# Fitting a nanobody to an ArnR1-like winged helix protein

The surface in question is a largely helical face of an ArnR1-like winged helix-turn-helix domain-containing protein from the TACK group of archaea. It mixes hydrophobic side chains with polar and positively charged ones, and the binder covering it is a 125-residue nanobody. Every structure and binding effect described here is predicted by computation, and none is measured.

Target sequence: MKYRSRTDITAQILEAANGGVTKTKIMYKAFLSYAQLKEYLTVLVENKLLEYIEGEQIYKTTDKGNRFLKIYNQIGEYVAPDLEK

Starting nanobody: EVQLQASGGGFVQPGGSLRLSCAASGYTESLLAVGWFRQAPGKEREFVSAILLLFSDSTYYADSVKGRFTISRDNSKNTVYLQMNSLRAEDTATYYCAPPSPDGRRPRPEDSDYWGQGTQVTVSS

The two are predicted to dock like this:
């Protein structure tokens, strides 16, 4: 848990925000400080992996964000193929 | 649609180095990752390395190349590199770079439209 890459944290945020979620819930689910949360949400919205729905004050993982999650999991299979043995 | 083209292969002696290039064109805005794969004659295509293209690029390597190969990206260009050091005869293969599969499944070796042309690396005395 102590050694999460920025990509691992991104995946956790995108998983948490599928279906739409408040920023406070993202913070708890992804174990982020407020400063980290603000940084990640800004970058993920700018890169269109996450969208902010202002009227509802929620963040929702986009189709691009879900493509990222699929790729992230695919790479995990390539680098850990012994799971299939 | 994004298209990737591998280049930079050649002949090299054992212990030598080569740098492969993977140039991206088309709808590169949608490109989230690049993977390197290789295939020697009579063998199955195998994973070599991958890079996730985000604000904090993440790199991944097969155990057989870890410590010898480095994947990287040029920030100003749509190009991914595979720096291959301490080359061995067993690294001889055709090398391919590929985007993530569009349907999320692992592409098969016979999917030639997906893999495109590769670049030959030959390591021999």
């Amino acid at each position: 848990m102590k050694y999460r890459s920025r990509t691992d944290i991104t995946a956790q945020i995108l998983e948490a925000a599928n279906g739409g979620v408040t920023k406070t819930k993202i913070m708890y689910k992804a174990f982020l400080s407020y400063a980290q949360l603000k940084e990640y949400l800004t970058v993920l919205v700018e890169n269109k992996l996450l969208e902010y729905i202002e009227g509802e004050q929620i963040y929702k993982t986009t189709d691009k964000g879900n493509r990222f999650l699929k790729i992230y999991n695919q790479i995990g299979e390539y680098v850990a193929p012994d799971l299939e043995k | 649609e994004v298209q990737l083209q591998a280049s930079g292969g050649g002949f090299v002696q054992p212990g030598g180095s080569l740098r492969l290039s993977c140039a991206a064109s088309g709808y590169t805005e949608s490109l989230l990752a690049v993977g390197w794969f290789r295939q020697a004659p009579g063998k199955e295509r195998e994973f070599v390395s991958a890079i996730l293209l985000l604000f904090s690029d993440s790199t991944y390597y097969a155990d057989s190349v870890k410590g010898r190969f480095t994947i990287s990206r040029d920030n100003s260009k749509n190009t991914v590199y595979l720096q291959m050091n301490s080359l061995r005869a067993e690294d001889t293969a055709t090398y391919y770079c590929a985007p993530p599969s569009p349907d999320g499944r692992r592409p098969r070796p016979e999917d030639s439209d997906y893999w495109g042309q590769g670049t030959q690396v030959t390591v021999s005395s």

Numbering is sequential along each chain and follows no antibody scheme. At the start, the binder's L32, A50, L52, L54 and P100 cover the target's F68, I71 and I75. Binder F55 and S58 reach toward target R6 and T7, while framework residues F37, F47 and Y60 lie over target Y78 and V79. Each design is compared with the reference, the best design so far. Substitutions are always in the binder.

## 1. Positions 55 and 103

F to W at position 55, with D to A at position 103, is predicted to improve binding. In CDR2, F55 touches target R6 and V43. The larger indole keeps these contacts, reaches T7 and Y40, and hydrogen-bonds to T10, which phenylalanine cannot do. Position 103 in CDR3 has no lasting contact either way. Tryptophan is the likelier cause, though the substitutions are not separated. Both enter the reference.

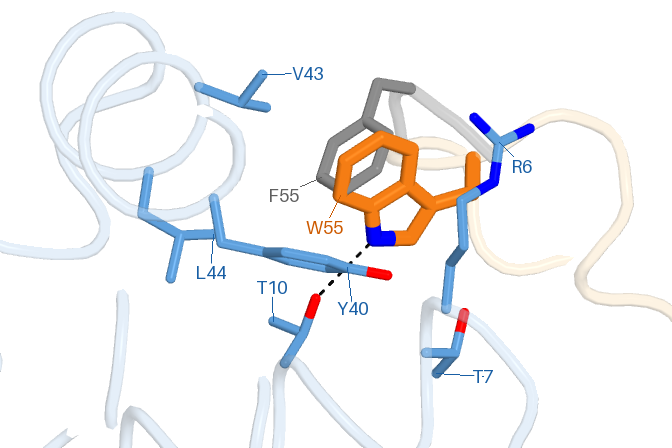
F to W at position 55, with the old side chain gray, the new one orange, and target residues including R6, T7, T10, Y40 and V43 blue. In every panel, a dashed line is a polar contact in that particular model; the discussion ignores those that don't recur across predictions.

## 2. Positions 32 and 33

L to Y at position 32 and A to F at position 33 bring a large predicted loss. In CDR1, Y32 keeps leucine's contacts with target K64, F68 and I71 but loses R67. F33 presses against I71 and I75, where alanine only grazes I71. The added rings may crowd the interface, but neither can be blamed alone.

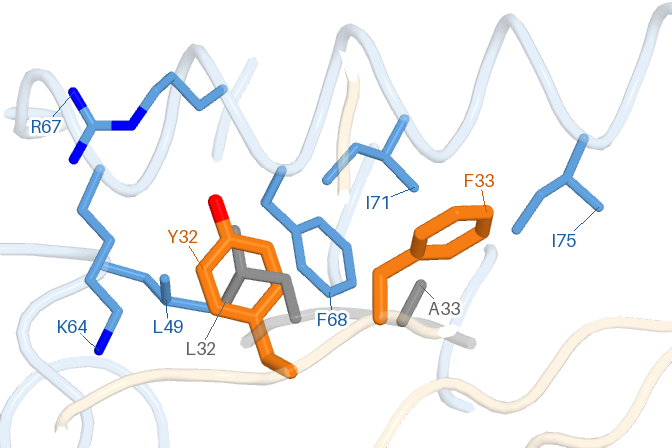
L to Y at position 32 and A to F at position 33, beside target K64, R67, F68, I71 and I75.

## 3. Positions 52 and 54

With L to R at position 52 and L to E at position 54, predicted affinity is far lower. The CDR2 leucines cover target F68, with L52 also on I71 and I75, and L54 on N47 and L49. The new complex cannot be modelled reliably, so its contacts are unknown. Burying charges on this greasy patch is probably costly.

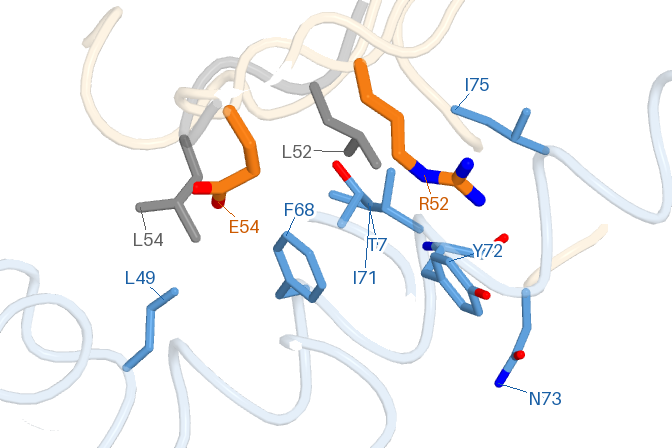
L to R at position 52 and L to E at position 54, near target L49, F68, I71 and I75.

## 4. Position 103

A to P at position 103 leaves predicted binding about the same. Alanine has no stable contact, and proline merely brushes target Q74 and E77, suggesting a tolerant spot at the rim. The reference keeps alanine.

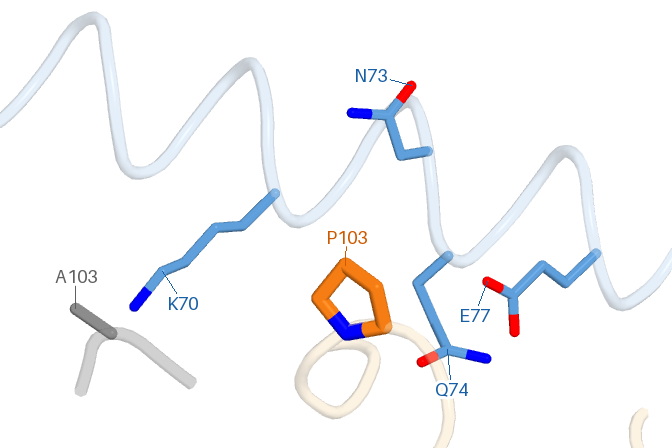
A to P at position 103 near target Q74 and E77, with the old binder overlaid on the new pose.

## 5. Position 100

P to E at position 100 comes out behind in the prediction. This CDR3 proline rests on target I71 and I75. Glutamate keeps I71 and forms a salt bridge with R67, but gives up I75. The ion pair apparently does not repay the loss of a compact, nonpolar ring that may also stiffen the loop.

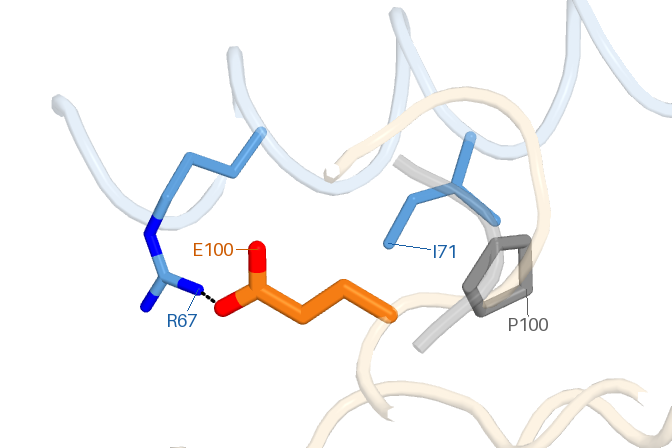
P to E at position 100 beside target R67 and I71, with the old binder overlaid on the new pose.

## 6. Positions 50 and 100

The design with A to L at position 50 and P to Q at position 100 is expected to be a weaker binder. In CDR2, L50 reaches only target I75, as alanine does. Q100 keeps I71 but loses I75, and binder W55 leaves target T7. This fits a preference for proline at 100, although the leucine may contribute.

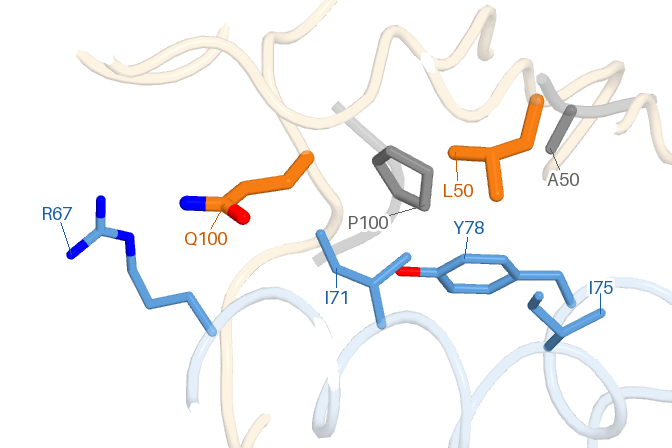
A to L at position 50 and P to Q at position 100, near target R67, I71, I75 and Y78.

## 7. Position 32

L to D at position 32 is predicted to impair binding severely. Aspartate forms a salt bridge with target R67 but surrenders leucine's packing against K64, R67, F68 and I71. Binder W55 also loses its hold on T7 and T10. Despite the nearby positive charges, this site seems to favor a hydrocarbon, which can lie along the stems of lysine and arginine.

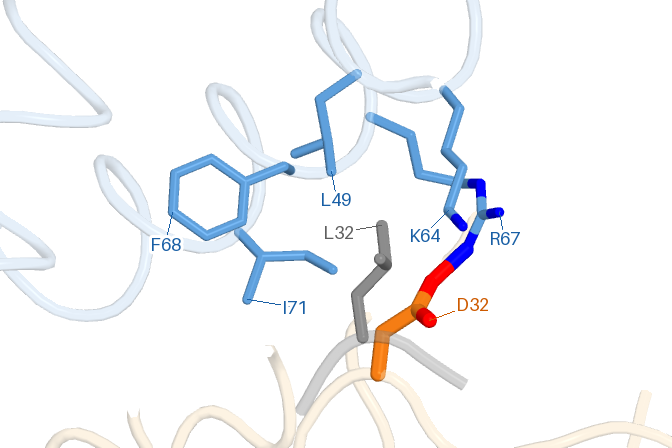
L to D at position 32, among target K64, R67, F68 and I71.

## 8. Position 54

L to I at position 54 makes little difference to predicted affinity. Isoleucine keeps target N47 and F68 and trades L49 for V43. A hydrophobic side chain of the same size appears to serve equally well, and the reference retains leucine.

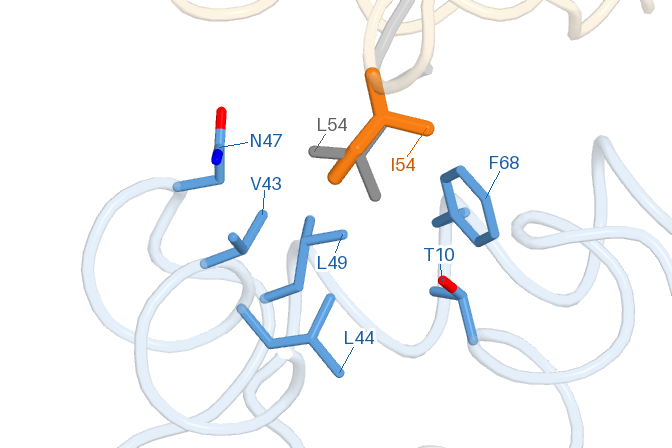
L to I at position 54, beside target V43, N47, L49 and F68.

## 9. Position 54

L to N at position 54 gives a predicted loss. Asparagine hydrogen-bonds to target T7 but abandons N47, L49 and F68. Binder W55 shifts toward L44 and N47, losing R6, T7 and its bond to T10. Since asparagine is close to leucine in size, polarity is the likely problem.

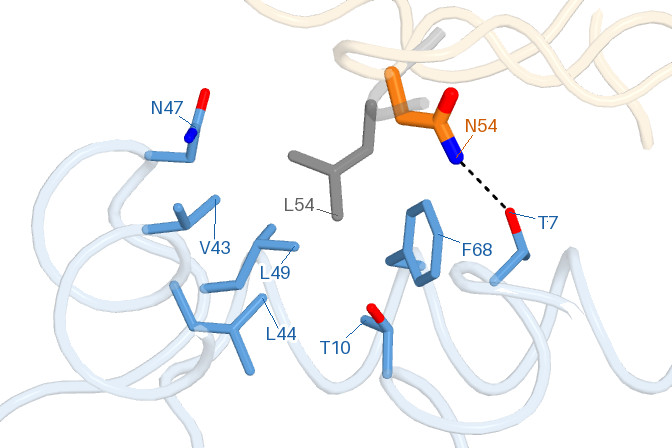
L to N at position 54, with target T7, T10, N47, L49 and F68.

## 10. Position 58

S to G at position 58 comes out ahead in the prediction. The CDR2 serine's hydrogen bond to target T7 goes, and glycine hardly touches that residue. However, binder W55 and D57 both gain hydrogen bonds to the backbone of target R6, and D57 meets S5, while L54 releases L49. Glycine's small size and flexibility may let the loop settle closer. This design becomes the reference.

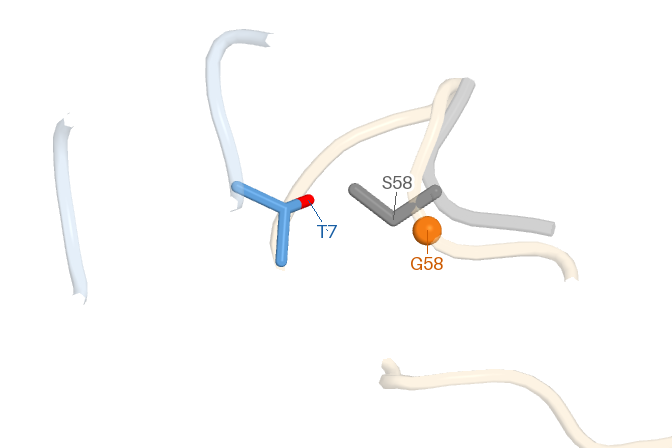
S to G at position 58, next to target T7.

## 11. Position 29

E to D at position 29 has essentially no effect on predicted binding. Either acid in this CDR1 position only skims target K64, so length probably matters little. The reference is unchanged.

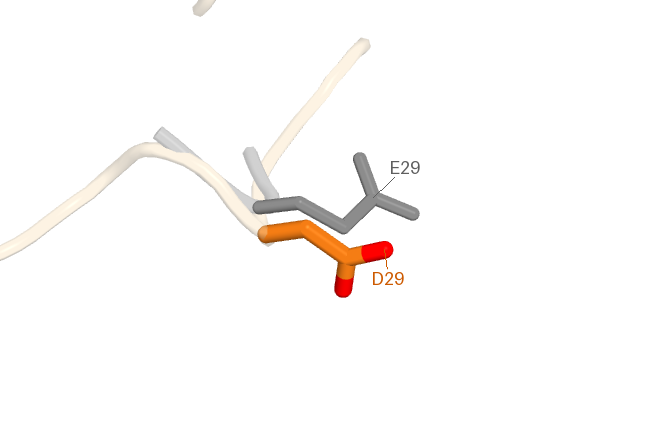
E to D at position 29, with no target residue close enough to be drawn.

## 12. Position 55

With W to I at position 55, predicted affinity is lower. Isoleucine still touches target R6 and T7 and picks up F68, but loses Y40, V43 and the hydrogen bonds to T10 and the R6 backbone. Binder L54 also slips off N47 and F68. Hydrophobicity alone seems insufficient without the indole's breadth and hydrogen bonding.

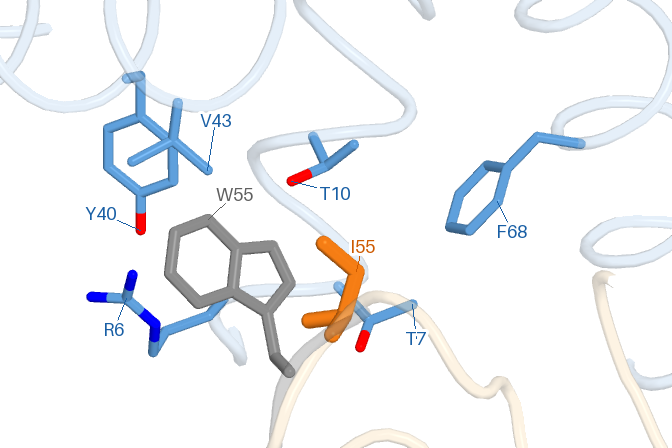
W to I at position 55, among target R6, T7, T10, Y40, V43 and F68.

## 13. Position 52

L to Y at position 52 falls far behind in the prediction. Tyrosine keeps leucine's contacts with target F68, I71, Y72 and I75, adds T7, and hydrogen-bonds to the Y72 backbone. Yet binder L54 loses F68, and D57 loses its hydrogen bonds to T7. The bulky ring probably makes its own contacts by displacing its neighbors.

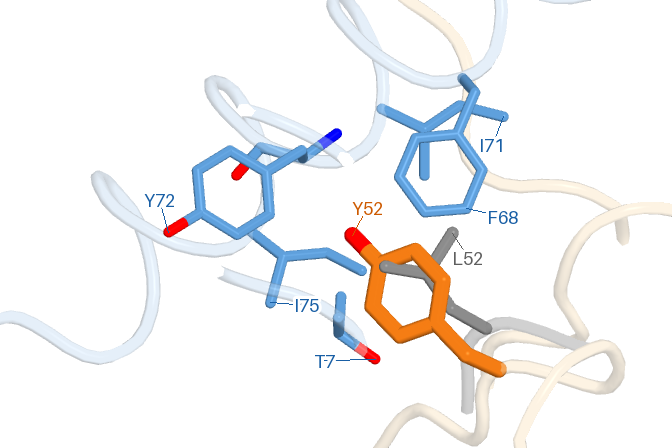
L to Y at position 52, against target T7, F68, I71, Y72 and I75.

## 14. Positions 55 and 106

Combining W to R at position 55 with R to E at position 106 is expected to give a much weaker binder. R55 still touches target R6 and Y40 and forms a salt bridge with E39, but it puts a positive charge beside R6 and loses tryptophan's hydrogen bonds. In CDR3, E106 removes a like-charge pairing with target K70 but only grazes Q74 and Y78. Losing tryptophan is a plausible cause, though the effects cannot be separated.

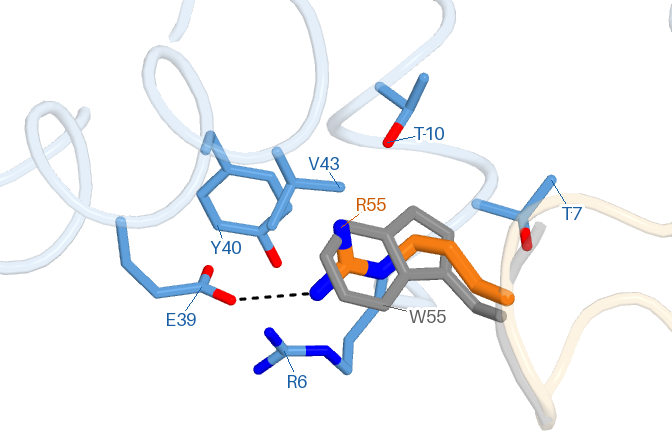
W to R at position 55, near target R6, T10, E39 and Y40.

## 15. Position 54

L to T at position 54 is predicted to impair binding. Threonine holds target F68 but loses leucine's contacts with T10 and N47, and binder W55 loses its hydrogen bonds. As with asparagine, a polar residue here seems to unsettle the adjacent tryptophan.

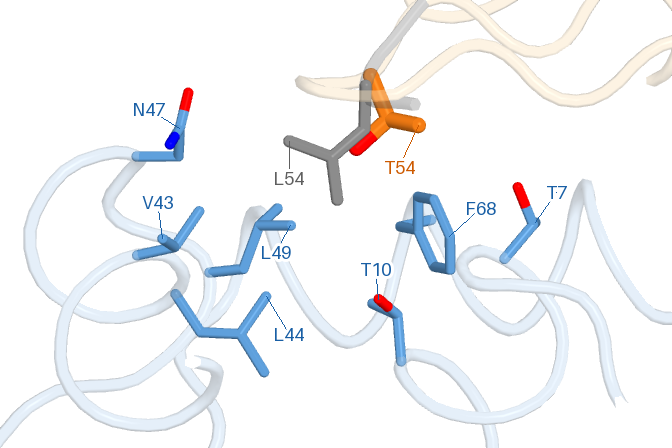
L to T at position 54, near target T10, N47 and F68.

## 16. Position 107

P to A at position 107 yields a predicted gain. Neither residue has a lasting target contact. Elsewhere in CDR3, S101 exchanges a backbone hydrogen bond to target Q74 for packing against I71 and Q74, and A103 reaches K70. Removing the proline may let the loop rearrange, though the contacts do not establish the cause. Alanine joins the reference.

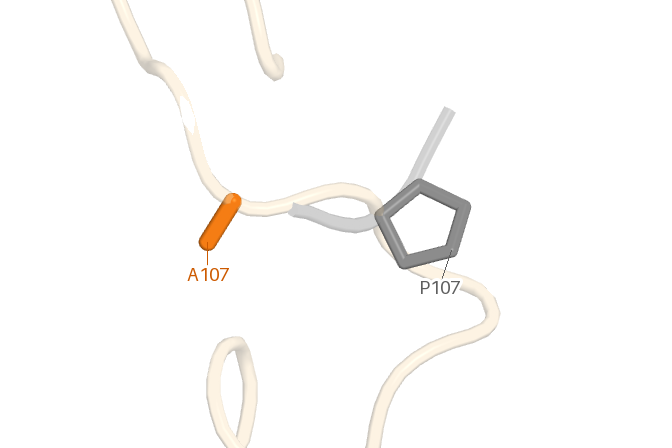
P to A at position 107, with the old binder overlaid on the new pose and no target residue close enough to be drawn.

## 17. Position 32

L to A at position 32 lowers predicted affinity. Where leucine spans target K64, R67, F68 and I71, alanine just brushes I71. No charge or bulk is added, so the lost packing itself probably matters. The reference keeps leucine.

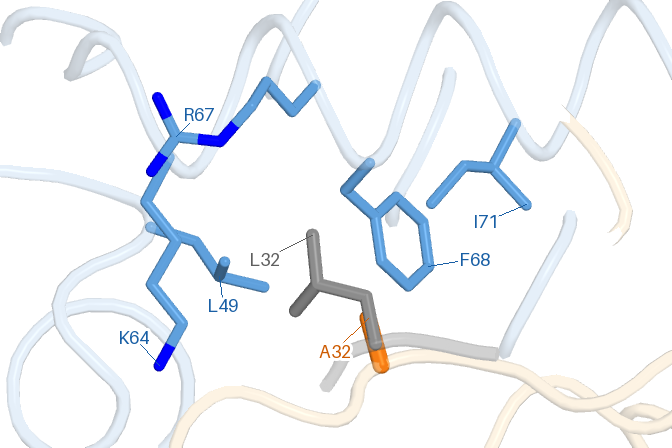
L to A at position 32, facing target K64, R67, F68 and I71.

## What this target wants from a binder

Design 16 is the best overall, carrying W55, G58, A103 and A107. It comes out far ahead of the start in the prediction, with a confidently modelled interface.

Final nanobody: EVQLQASGGGFVQPGGSLRLSCAASGYTESLLAVGWFRQAPGKEREFVSAILLLWSDGTYYADSVKGRFTISRDNSKNTVYLQMNSLRAEDTATYYCAPPSPAGRRARPEDSDYWGQGTQVTVSS

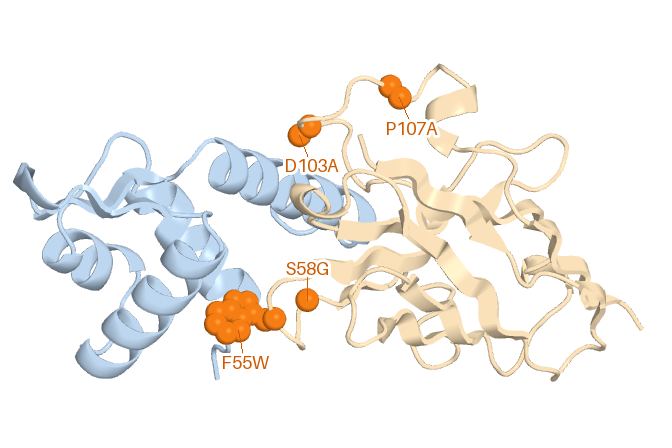
The final complex, with the target pale blue, the binder pale orange, and side chains that differ from the start as orange spheres.

The predictions favor medium-sized, nonpolar side chains over the target's F68, I71 and I75: leucine at binder positions 32 and 52, leucine or isoleucine at 54, and proline at 100. Beside that patch they favor tryptophan at 55, spanning target R6, T7, Y40 and V43 and hydrogen-bonding to T10, with binder D57 bonded to R6 and T7. Glycine at 58 and alanine at 107 appear to help indirectly, through loop shape. The binder's F37, F47 and Y60 cover target I75, Y78 and V79, but their preferences are untested.

The predictions argue against charged or polar residues on the hydrophobic patch, even when they offer a salt bridge or hydrogen bond. They also disfavor shrinking positions 32 or 55, and adding aromatic bulk at 52 or at 32 and 33 together.